The target was an archaeal medium-chain acyl-CoA ligase.

Target sequence: MPDGRIRILDRVDDTIKSGGEWIPSSILESIIVDTTTVANAAVLGKPDDEWGEGPVAAVTPVDDTFEKESVYDQLTKAVEKGQINDWWIPDEIFTLDELPLTSTSKIQKETLRERLDLKHS

Starting binder sequence: PPFIEENLNNPDFVRYILLYHAREYGGDPARLLAFFKRILREYGDRMAPFVRRGTKKMIRILERKVAQ

In silico complex, binder last:
């Protein structure tokens, strides 16, 4: 890969295992946050009887002009650009007033999973 | 088009349909929805599982868009 010089990565990759494939949540989060009306985003795995897990997203809007269609438009454009696979698109987008954060401003995904009732059925 | 059957196992299938439709038909959501629905009906059983999954996700997105 041409980026070998910048491979200083030790982060834990929040991946979603879906249909035997690992879906990188951070890539989806980056694309969703590029939507101008989105302030923050978290992508989580939701239990799925057929696929094991499927991706879902929680977003906080910048203001009341936010529409979920803008996020889907951004994700569809990313598919067109070859940045993501189409089956990585979240099955659901939840709109929340805030996301639970750690003291270092990282999203507490386990807390968020509980709030969205995403633990198994 | 004859390239559909050759690409039923292609993980880029949905991407190429999106690009083809935008170029040829301007990306009209209602036409694109009808096109994906016809493809799924005619070829869905022969699609690779991830191709079928992505086709179904695109249909759901387009249905919400058209309903507005």
């Amino acid at each position: 890969m041409p980026d070998g010089r910048i491979r200083i990565l030790d982060r834990v990759d929040d991946t979603i295992k879906s249909g035997g494939e690992w879906i990188p949540s951070s890539i989806l989060e980056s694309i969703i946050v590029d939507t101008t009306t989105v302030a923050n985003a978290a992508v989580l795995g939701k239990p799925d009887d057929e696929w094991g897990e499927g991706p879902v997203a929680a977003v906080t809007p910048v203001d009341d002009t936010f529409e979920k269609e803008s996020v889907y438009d951004q994700l569809t454009k990313a598919v067109e650009k070859g940045q993501i696979n189409d089956w990585w698109i979240p099955d659901e987008i939840f709109t929340l007033d805030e996301l639970p954060l750690t003291s270092t401003s990282k999203i507490q995904k386990e807390t968020l999973r509980e709030r969205l009732d995403l633990k198994h059925s | 088009p004859p390239f559909i059957e050759e690409n039923l196992n292609n993980p880029d299938f949905v991407r190429y349909i999106l690009l083809y439709h935008a170029r040829e038909y301007g990306g009209d959501p209602a036409r694109l929805l009808a096109f994906f629905k016809r493809i799924l009906r005619e070829y869905g059983d022969r699609m690779a599982p991830f191709v079928r999954r992505g086709t179904k996700k695109m249909i759901r997105i387009l249905e919400r868009k058209v309903a507005q």

All structures, and all gains, losses and ties in binding, were computed estimates rather than measurements.

The first design changed the binder's arginine 53 to histidine. In helix 3, Arg53 had hydrogen-bonded to target Ser18 and lain against Trp51 and Trp87. With histidine, the binder appeared in the prediction to bind far less tightly than the parent sequence, the best design up to that point. No reliable complex emerged, perhaps because the shorter side chain could not span the same three partners.

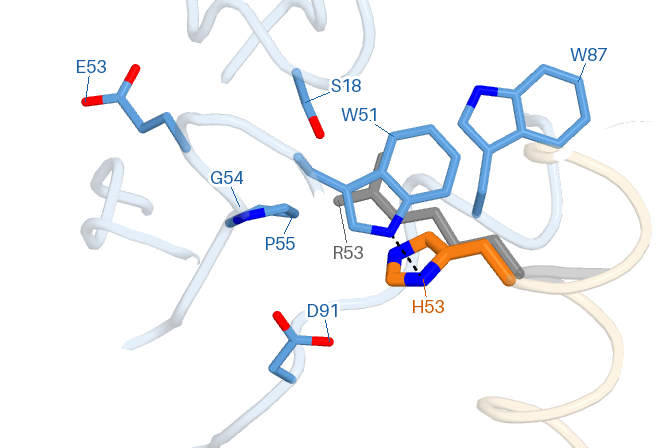
Arginine 53 (gray) to histidine (orange), with target residues in blue, including Ser18, Trp51 and Trp87. Each close-up shows one of several predicted models, with close polar atoms joined by dashes; a bond that most other predictions lack is treated as absent in the text.

The next design changed leucine 18 to isoleucine in helix 1, where leucine had rested on target Thr76 and Glu80. Binding was expected to decrease. Ile18 reached only Glu80, suggesting that branching next to the backbone suited this helical patch less well.

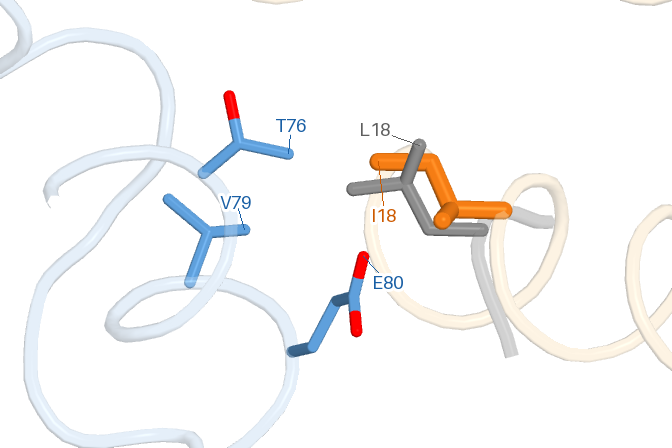
Leucine 18 to isoleucine, beside target Thr76, Val79 and Glu80.

Three changes followed together: glutamate 5 to proline, alanine 22 to lysine and phenylalanine 50 to proline. Of the old residues, only Phe50 had steady contacts, with target Gly19, Trp51 and Trp87. This design was predicted to outperform the parent sequence and replaced it. Pro5 made no lasting contact, Lys22 formed a salt bridge with target Glu80, and Pro50 kept only Trp87. Binder Pro49 also gained target Trp51, and binder Lys57 gained target Ile89. The new charge pair plausibly helped, but no change was tested alone.

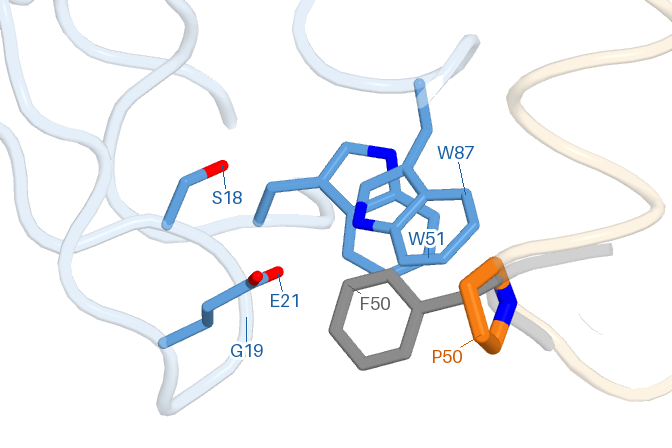
Phenylalanine 50 to proline, near target Gly19, Trp51 and Trp87.

Another design changed proline 50 back to phenylalanine, where proline had touched target Trp87. Predicted affinity rose, and this became the parent sequence, retaining Pro5 and Lys22. Phe50 also touched only Trp87, so the partner was unchanged, but an aromatic ring may have covered the tryptophan better.

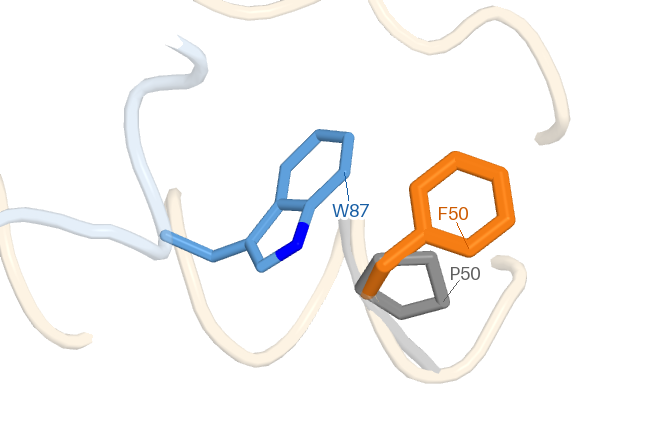
Proline 50 to phenylalanine, beside target Trp87.

Glycine 54 to methionine altered a helix 3 residue that had just grazed target Asp86 and Trp87. Modelled engagement with the target faded sharply. The complex could not be placed with confidence, possibly because there was no room for a side chain where the helix passed so close.

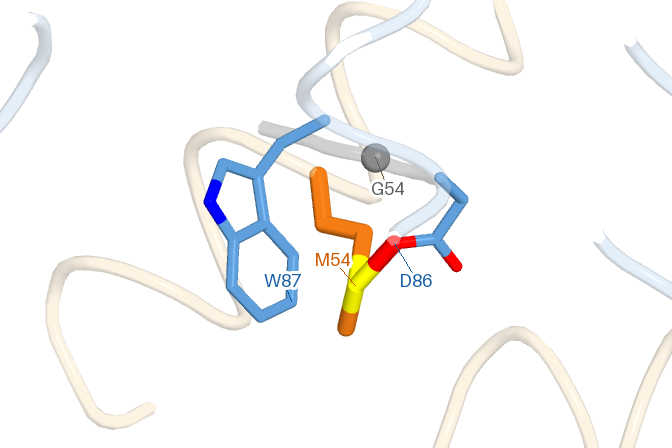
Glycine 54 to methionine, beside target Asp86 and Trp87.

Arginine 53 to tyrosine replaced the residue bridging target Ser18, Trp51 and Trp87. The binder was predicted to hold on less tightly. Tyr53 kept both tryptophans and added packing and a hydrogen bond with target Asp91, which apparently did not make up for losing the Ser18 bond and the positive charge.

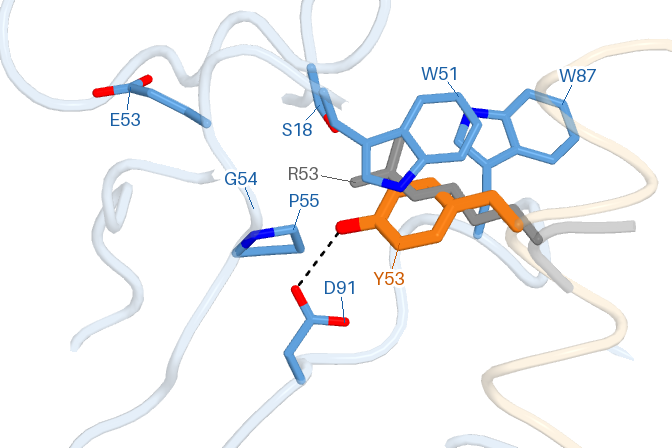
Arginine 53 to tyrosine, among target Ser18, Trp51, Trp87 and Asp91.

One design combined proline 11 to alanine, methionine 58 to glutamate and arginine 64 to glutamine. Pro11 had sat on target Trp87, and Met58 had brushed Thr76 and Ile89. In this parent sequence, Arg64 paired with target Glu69 and leaned on Tyr72. Binding was expected to drop steeply. No dependable pose was found. A charge beside Ile89 or less cover on Trp87 could have hurt, but the effects could not be separated.

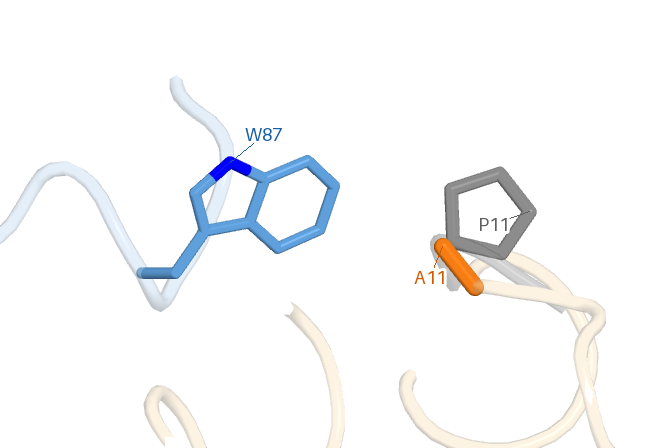
Proline 11 to alanine, overlaid on the earlier design's pose beside target Trp87.

Arginine 64 to phenylalanine then tested the contact with target Glu69 and Tyr72 by itself. This design roughly matched the parent sequence in the prediction and was not carried forward. Phe64 lay against target Lys68, Glu69 and Tyr72, and binder Arg60 gained a hydrogen bond to the target's Asp91 backbone. Binder Pro49 and Gln68 lost their packing on target Trp51 and Glu69, respectively. The salt bridge seemed dispensable.

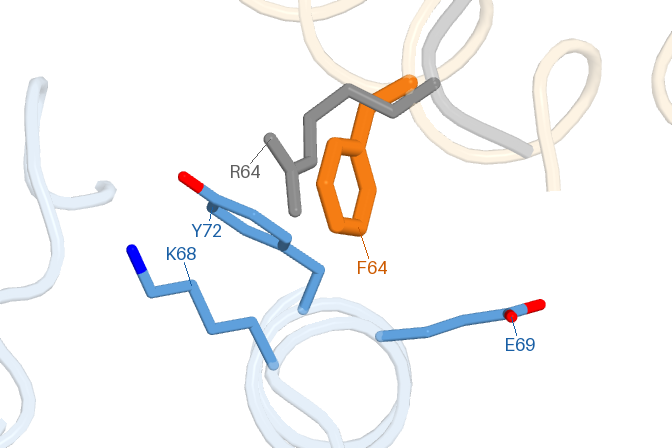
Arginine 64 to phenylalanine, near target Lys68, Glu69 and Tyr72.

Leucine 18 to phenylalanine changed a side chain now nestled against target Thr76, Val79 and Glu80. Computed affinity fell greatly. Phe18 missed Val79, and binder Arg15 lost its hydrogen bond to that residue's backbone. Binder Leu19 and Lys57 also came away from target Glu80 and Ile89, respectively. The larger ring probably pushed helix 1 out of position.

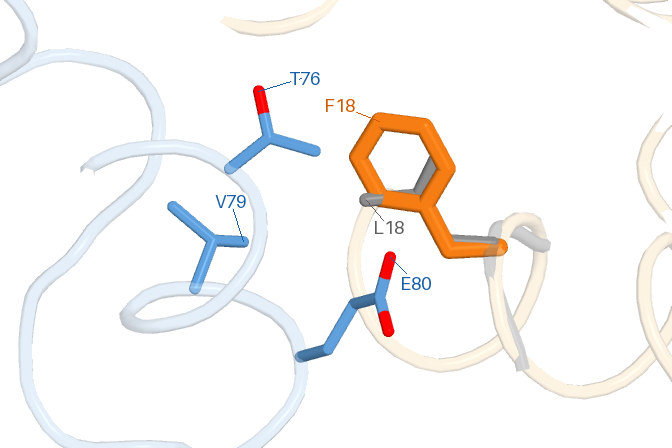
Leucine 18 to phenylalanine, against target Thr76, Val79 and Glu80.

Arginine 53 to leucine, arginine 64 to isoleucine and lysine 65 to glutamate came as a set. Arg53 had held target Ser18 and both tryptophans, while Arg64 and Lys65 had formed salt bridges with target Glu69 and Asp73. Predicted engagement weakened drastically, with no trustworthy pose. Removing three positive charges and adding a negative one likely suited this acidic surface poorly.

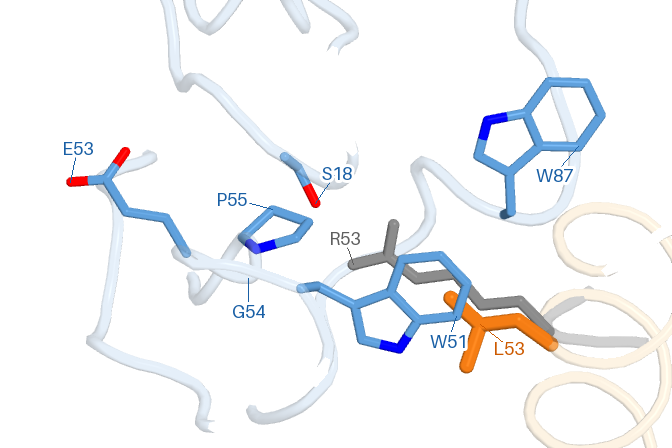
Arginine 53 to leucine, overlaid on the earlier design's pose near target Ser18, Trp51 and Trp87.

Arginine 53 to glutamate reversed the charge next to target Ser18, Trp51 and Trp87. The modelled binder appeared to bind less tightly. Binder Glu53 still touched the tryptophans, but lacked the Ser18 bond and sat near target Glu50 and Asp91, which probably repelled it. The contacts did not explain why histidine had fared worse still.

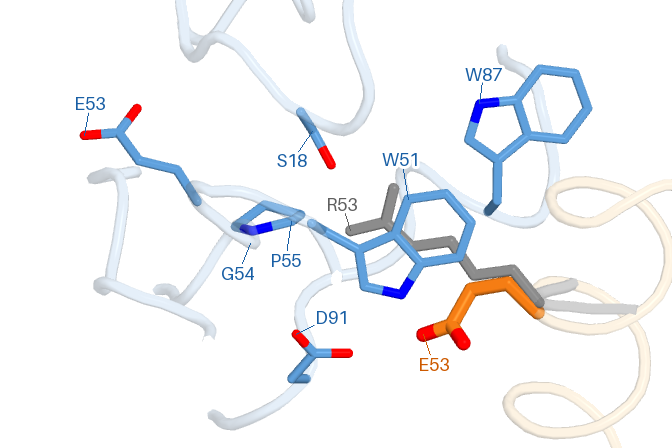
Arginine 53 to glutamate, among target Ser18, Trp51, Trp87 and Asp91.

A further design made lysine 57 to methionine, methionine 58 to serine and arginine 64 to lysine. Lys57 had packed against target Trp87 and Ile89, hydrogen-bonded to both backbones and paired with Asp91. Met58 had skimmed target Thr76 and Ile89, and Arg64 had met Glu69 and Tyr72. Binding was expected to decline severely. The binder found no convincing placement. Losing Lys57 was a likely though unproven cause, since methionine could make none of its polar bonds.

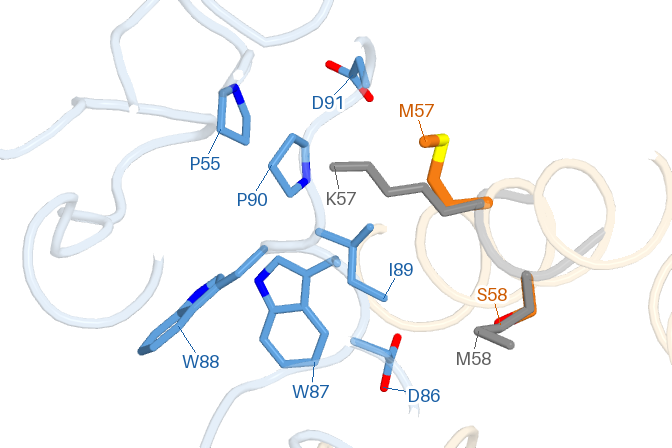
Lysine 57 to methionine and methionine 58 to serine, overlaid on the earlier design's pose near target Trp87, Ile89 and Asp91.

Lysine 22 to asparagine was joined by phenylalanine 50 to tryptophan and methionine 58 to isoleucine. The old residues had, respectively, paired with target Glu80, rested on Trp87 and lightly touched Thr76 and Ile89. This design was predicted to underperform the parent sequence by a wide margin. Its pose was uncertain, and the lost salt bridge, the bulkier ring or the new branching could each have contributed.

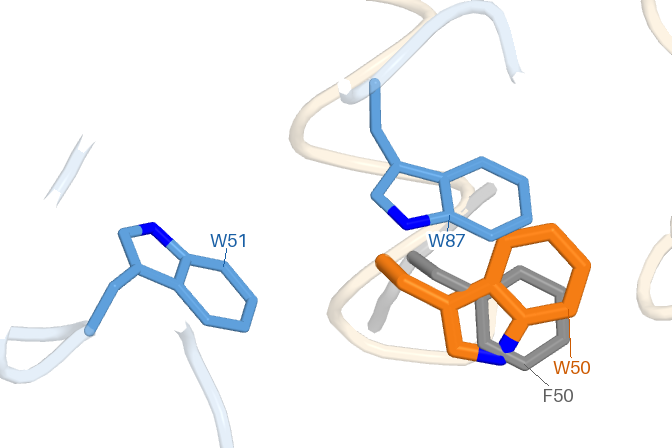
Phenylalanine 50 to tryptophan, overlaid on the earlier design's pose near target Trp51 and Trp87.

Valine 14 to threonine changed a helix 1 residue that had pressed on target Asp86. Predicted affinity fell. Thr14 kept that contact and added a hydrogen bond to it, but binder Pro11 and Pro49 lost target Trp87 and Trp51, respectively. The new bond may have shifted the binder at the expense of nonpolar packing.

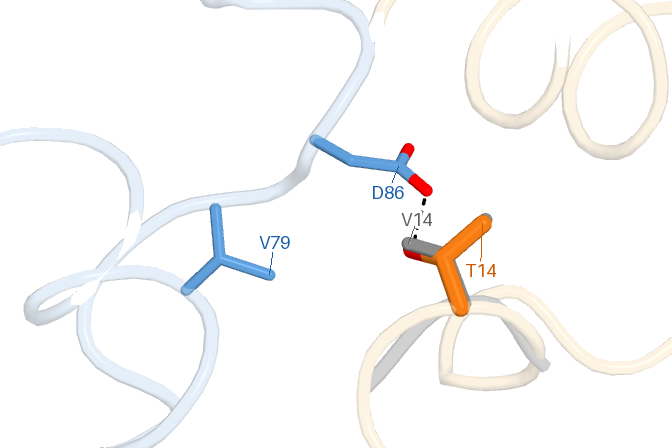
Valine 14 to threonine, beside target Val79 and Asp86.

Glycine 54 to asparagine revisited the slight contact with target Asp86 and Trp87. Computed engagement dropped sharply, and no reliable complex formed. A polar side chain had now behaved like a nonpolar one, pointing to lack of space as the problem.

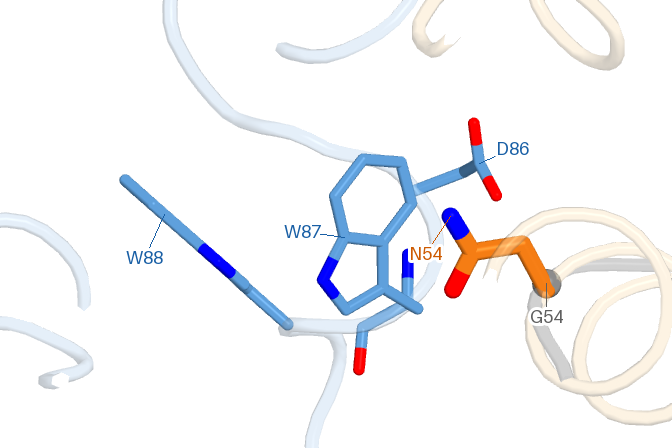
Glycine 54 to asparagine, overlaid on the earlier design's pose near target Asp86, Trp87 and Trp88.

Arginine 64 to histidine again replaced the partner of target Glu69 and Tyr72. The binder was predicted to bind about as tightly, and the parent sequence was kept. His64 made no lasting target contact, so this position seemed to contribute little.

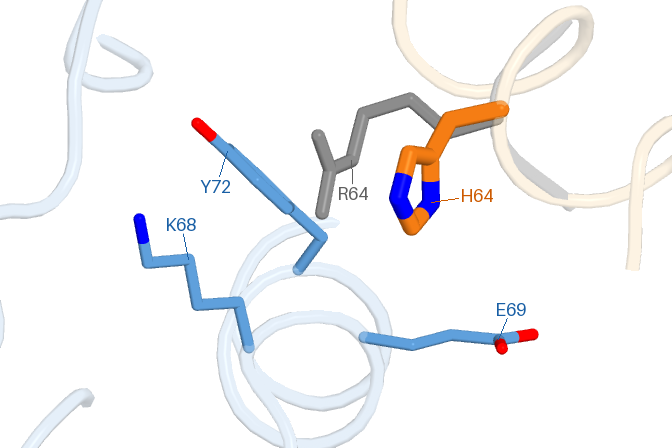
Arginine 64 to histidine, near target Lys68, Glu69 and Tyr72.

Leucine 19 to methionine, lysine 22 to arginine and arginine 53 to tyrosine were made together. Leu19 and Lys22 had both engaged target Glu80, and Arg53 had held Ser18 and the tryptophans. Binding was expected to decrease. Met19 only grazed Glu80, whereas Arg22 kept the salt bridge and added packing. Tyr53 again traded Ser18 for Asp91, and binder Arg15 lost its bond to target Val79. Tyrosine alone had caused a comparable predicted loss and might have accounted for this one.

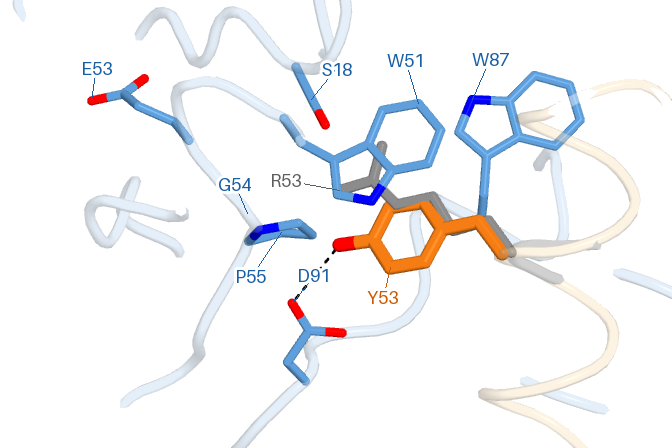
Arginine 53 to tyrosine, with target Ser18, Trp51, Trp87 and Asp91.

Leucine 18 to isoleucine was repeated in the current parent sequence, where leucine touched target Thr76, Val79 and Glu80. The design was predicted to underperform that sequence. Ile18 once more reached only Glu80, suggesting that shape mattered even between side chains of equal size.

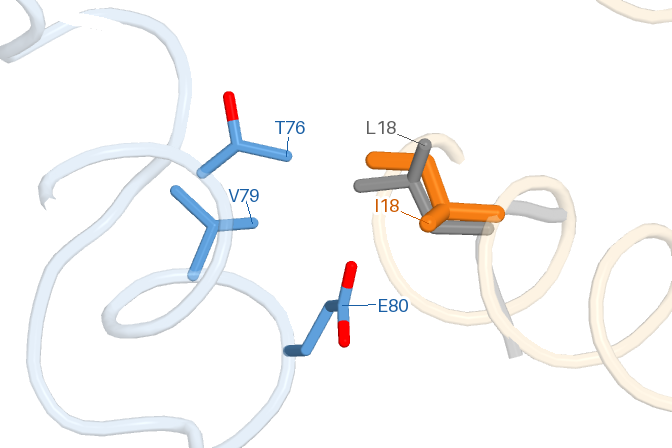
Leucine 18 to isoleucine, facing target Thr76, Val79 and Glu80.

Phenylalanine 50 to tyrosine, arginine 53 to asparagine and lysine 65 to histidine altered contacts with target Trp87, with Ser18 and both tryptophans, and with Asp73, respectively. Predicted affinity fell steeply. Tyr50 and Asn53 kept their tryptophan contacts, but the Ser18 bond vanished, and His65 offered Asp73 a hydrogen bond in place of a salt bridge. The loss of two positive charges plausibly contributed, though no single change could be blamed.

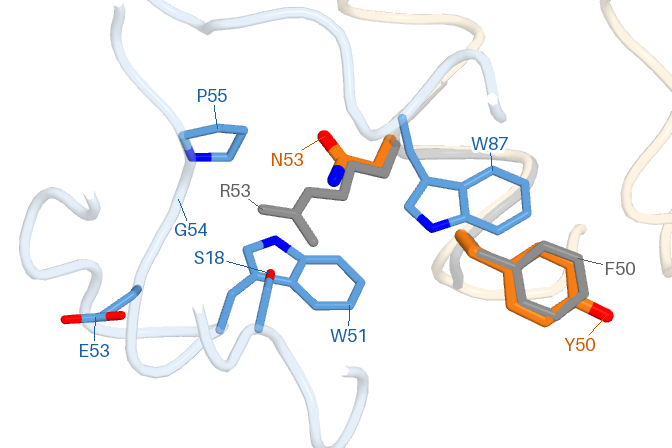
Arginine 53 to asparagine and phenylalanine 50 to tyrosine, near target Ser18, Trp51 and Trp87.

The best design overall was the fourth, which differed from the start only by glutamate 5 to proline and alanine 22 to lysine. It had a confidently modelled interface and was predicted to bind far better than the start.

Final binder sequence: PPFIPENLNNPDFVRYILLYHKREYGGDPARLLAFFKRILREYGDRMAPFVRRGTKKMIRILERKVAQ

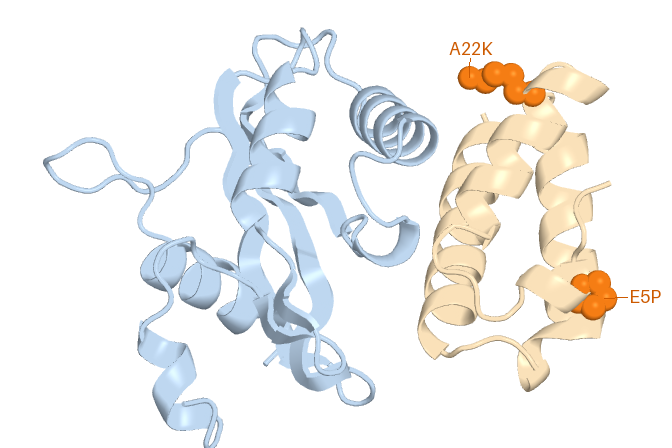
The final complex, with the target pale blue, the binder pale orange and side chains differing from the start as orange spheres.

The predictions favored a binder that surrounded target Trp87 and offered positive charges to the acidic residues nearby. In helix 3, that meant phenylalanine over proline at 50, arginine at 53 for target Ser18 and both tryptophans, and glycine at 54. Binder Lys57 and Lys65 paired with target Asp91 and Asp73, though they were only changed in combinations, and binder Ile61 covered target Tyr72 and Ile89. In helix 1, the models preferred valine at 14 and leucine at 18, with Arg15 bonding to the target backbone and Lys22 facing target Glu80. Position 64 tolerated phenylalanine or histidine. The predictions argued against added bulk at 54, a ring or early branching at 18, threonine at 14, and every replacement tried for Arg53.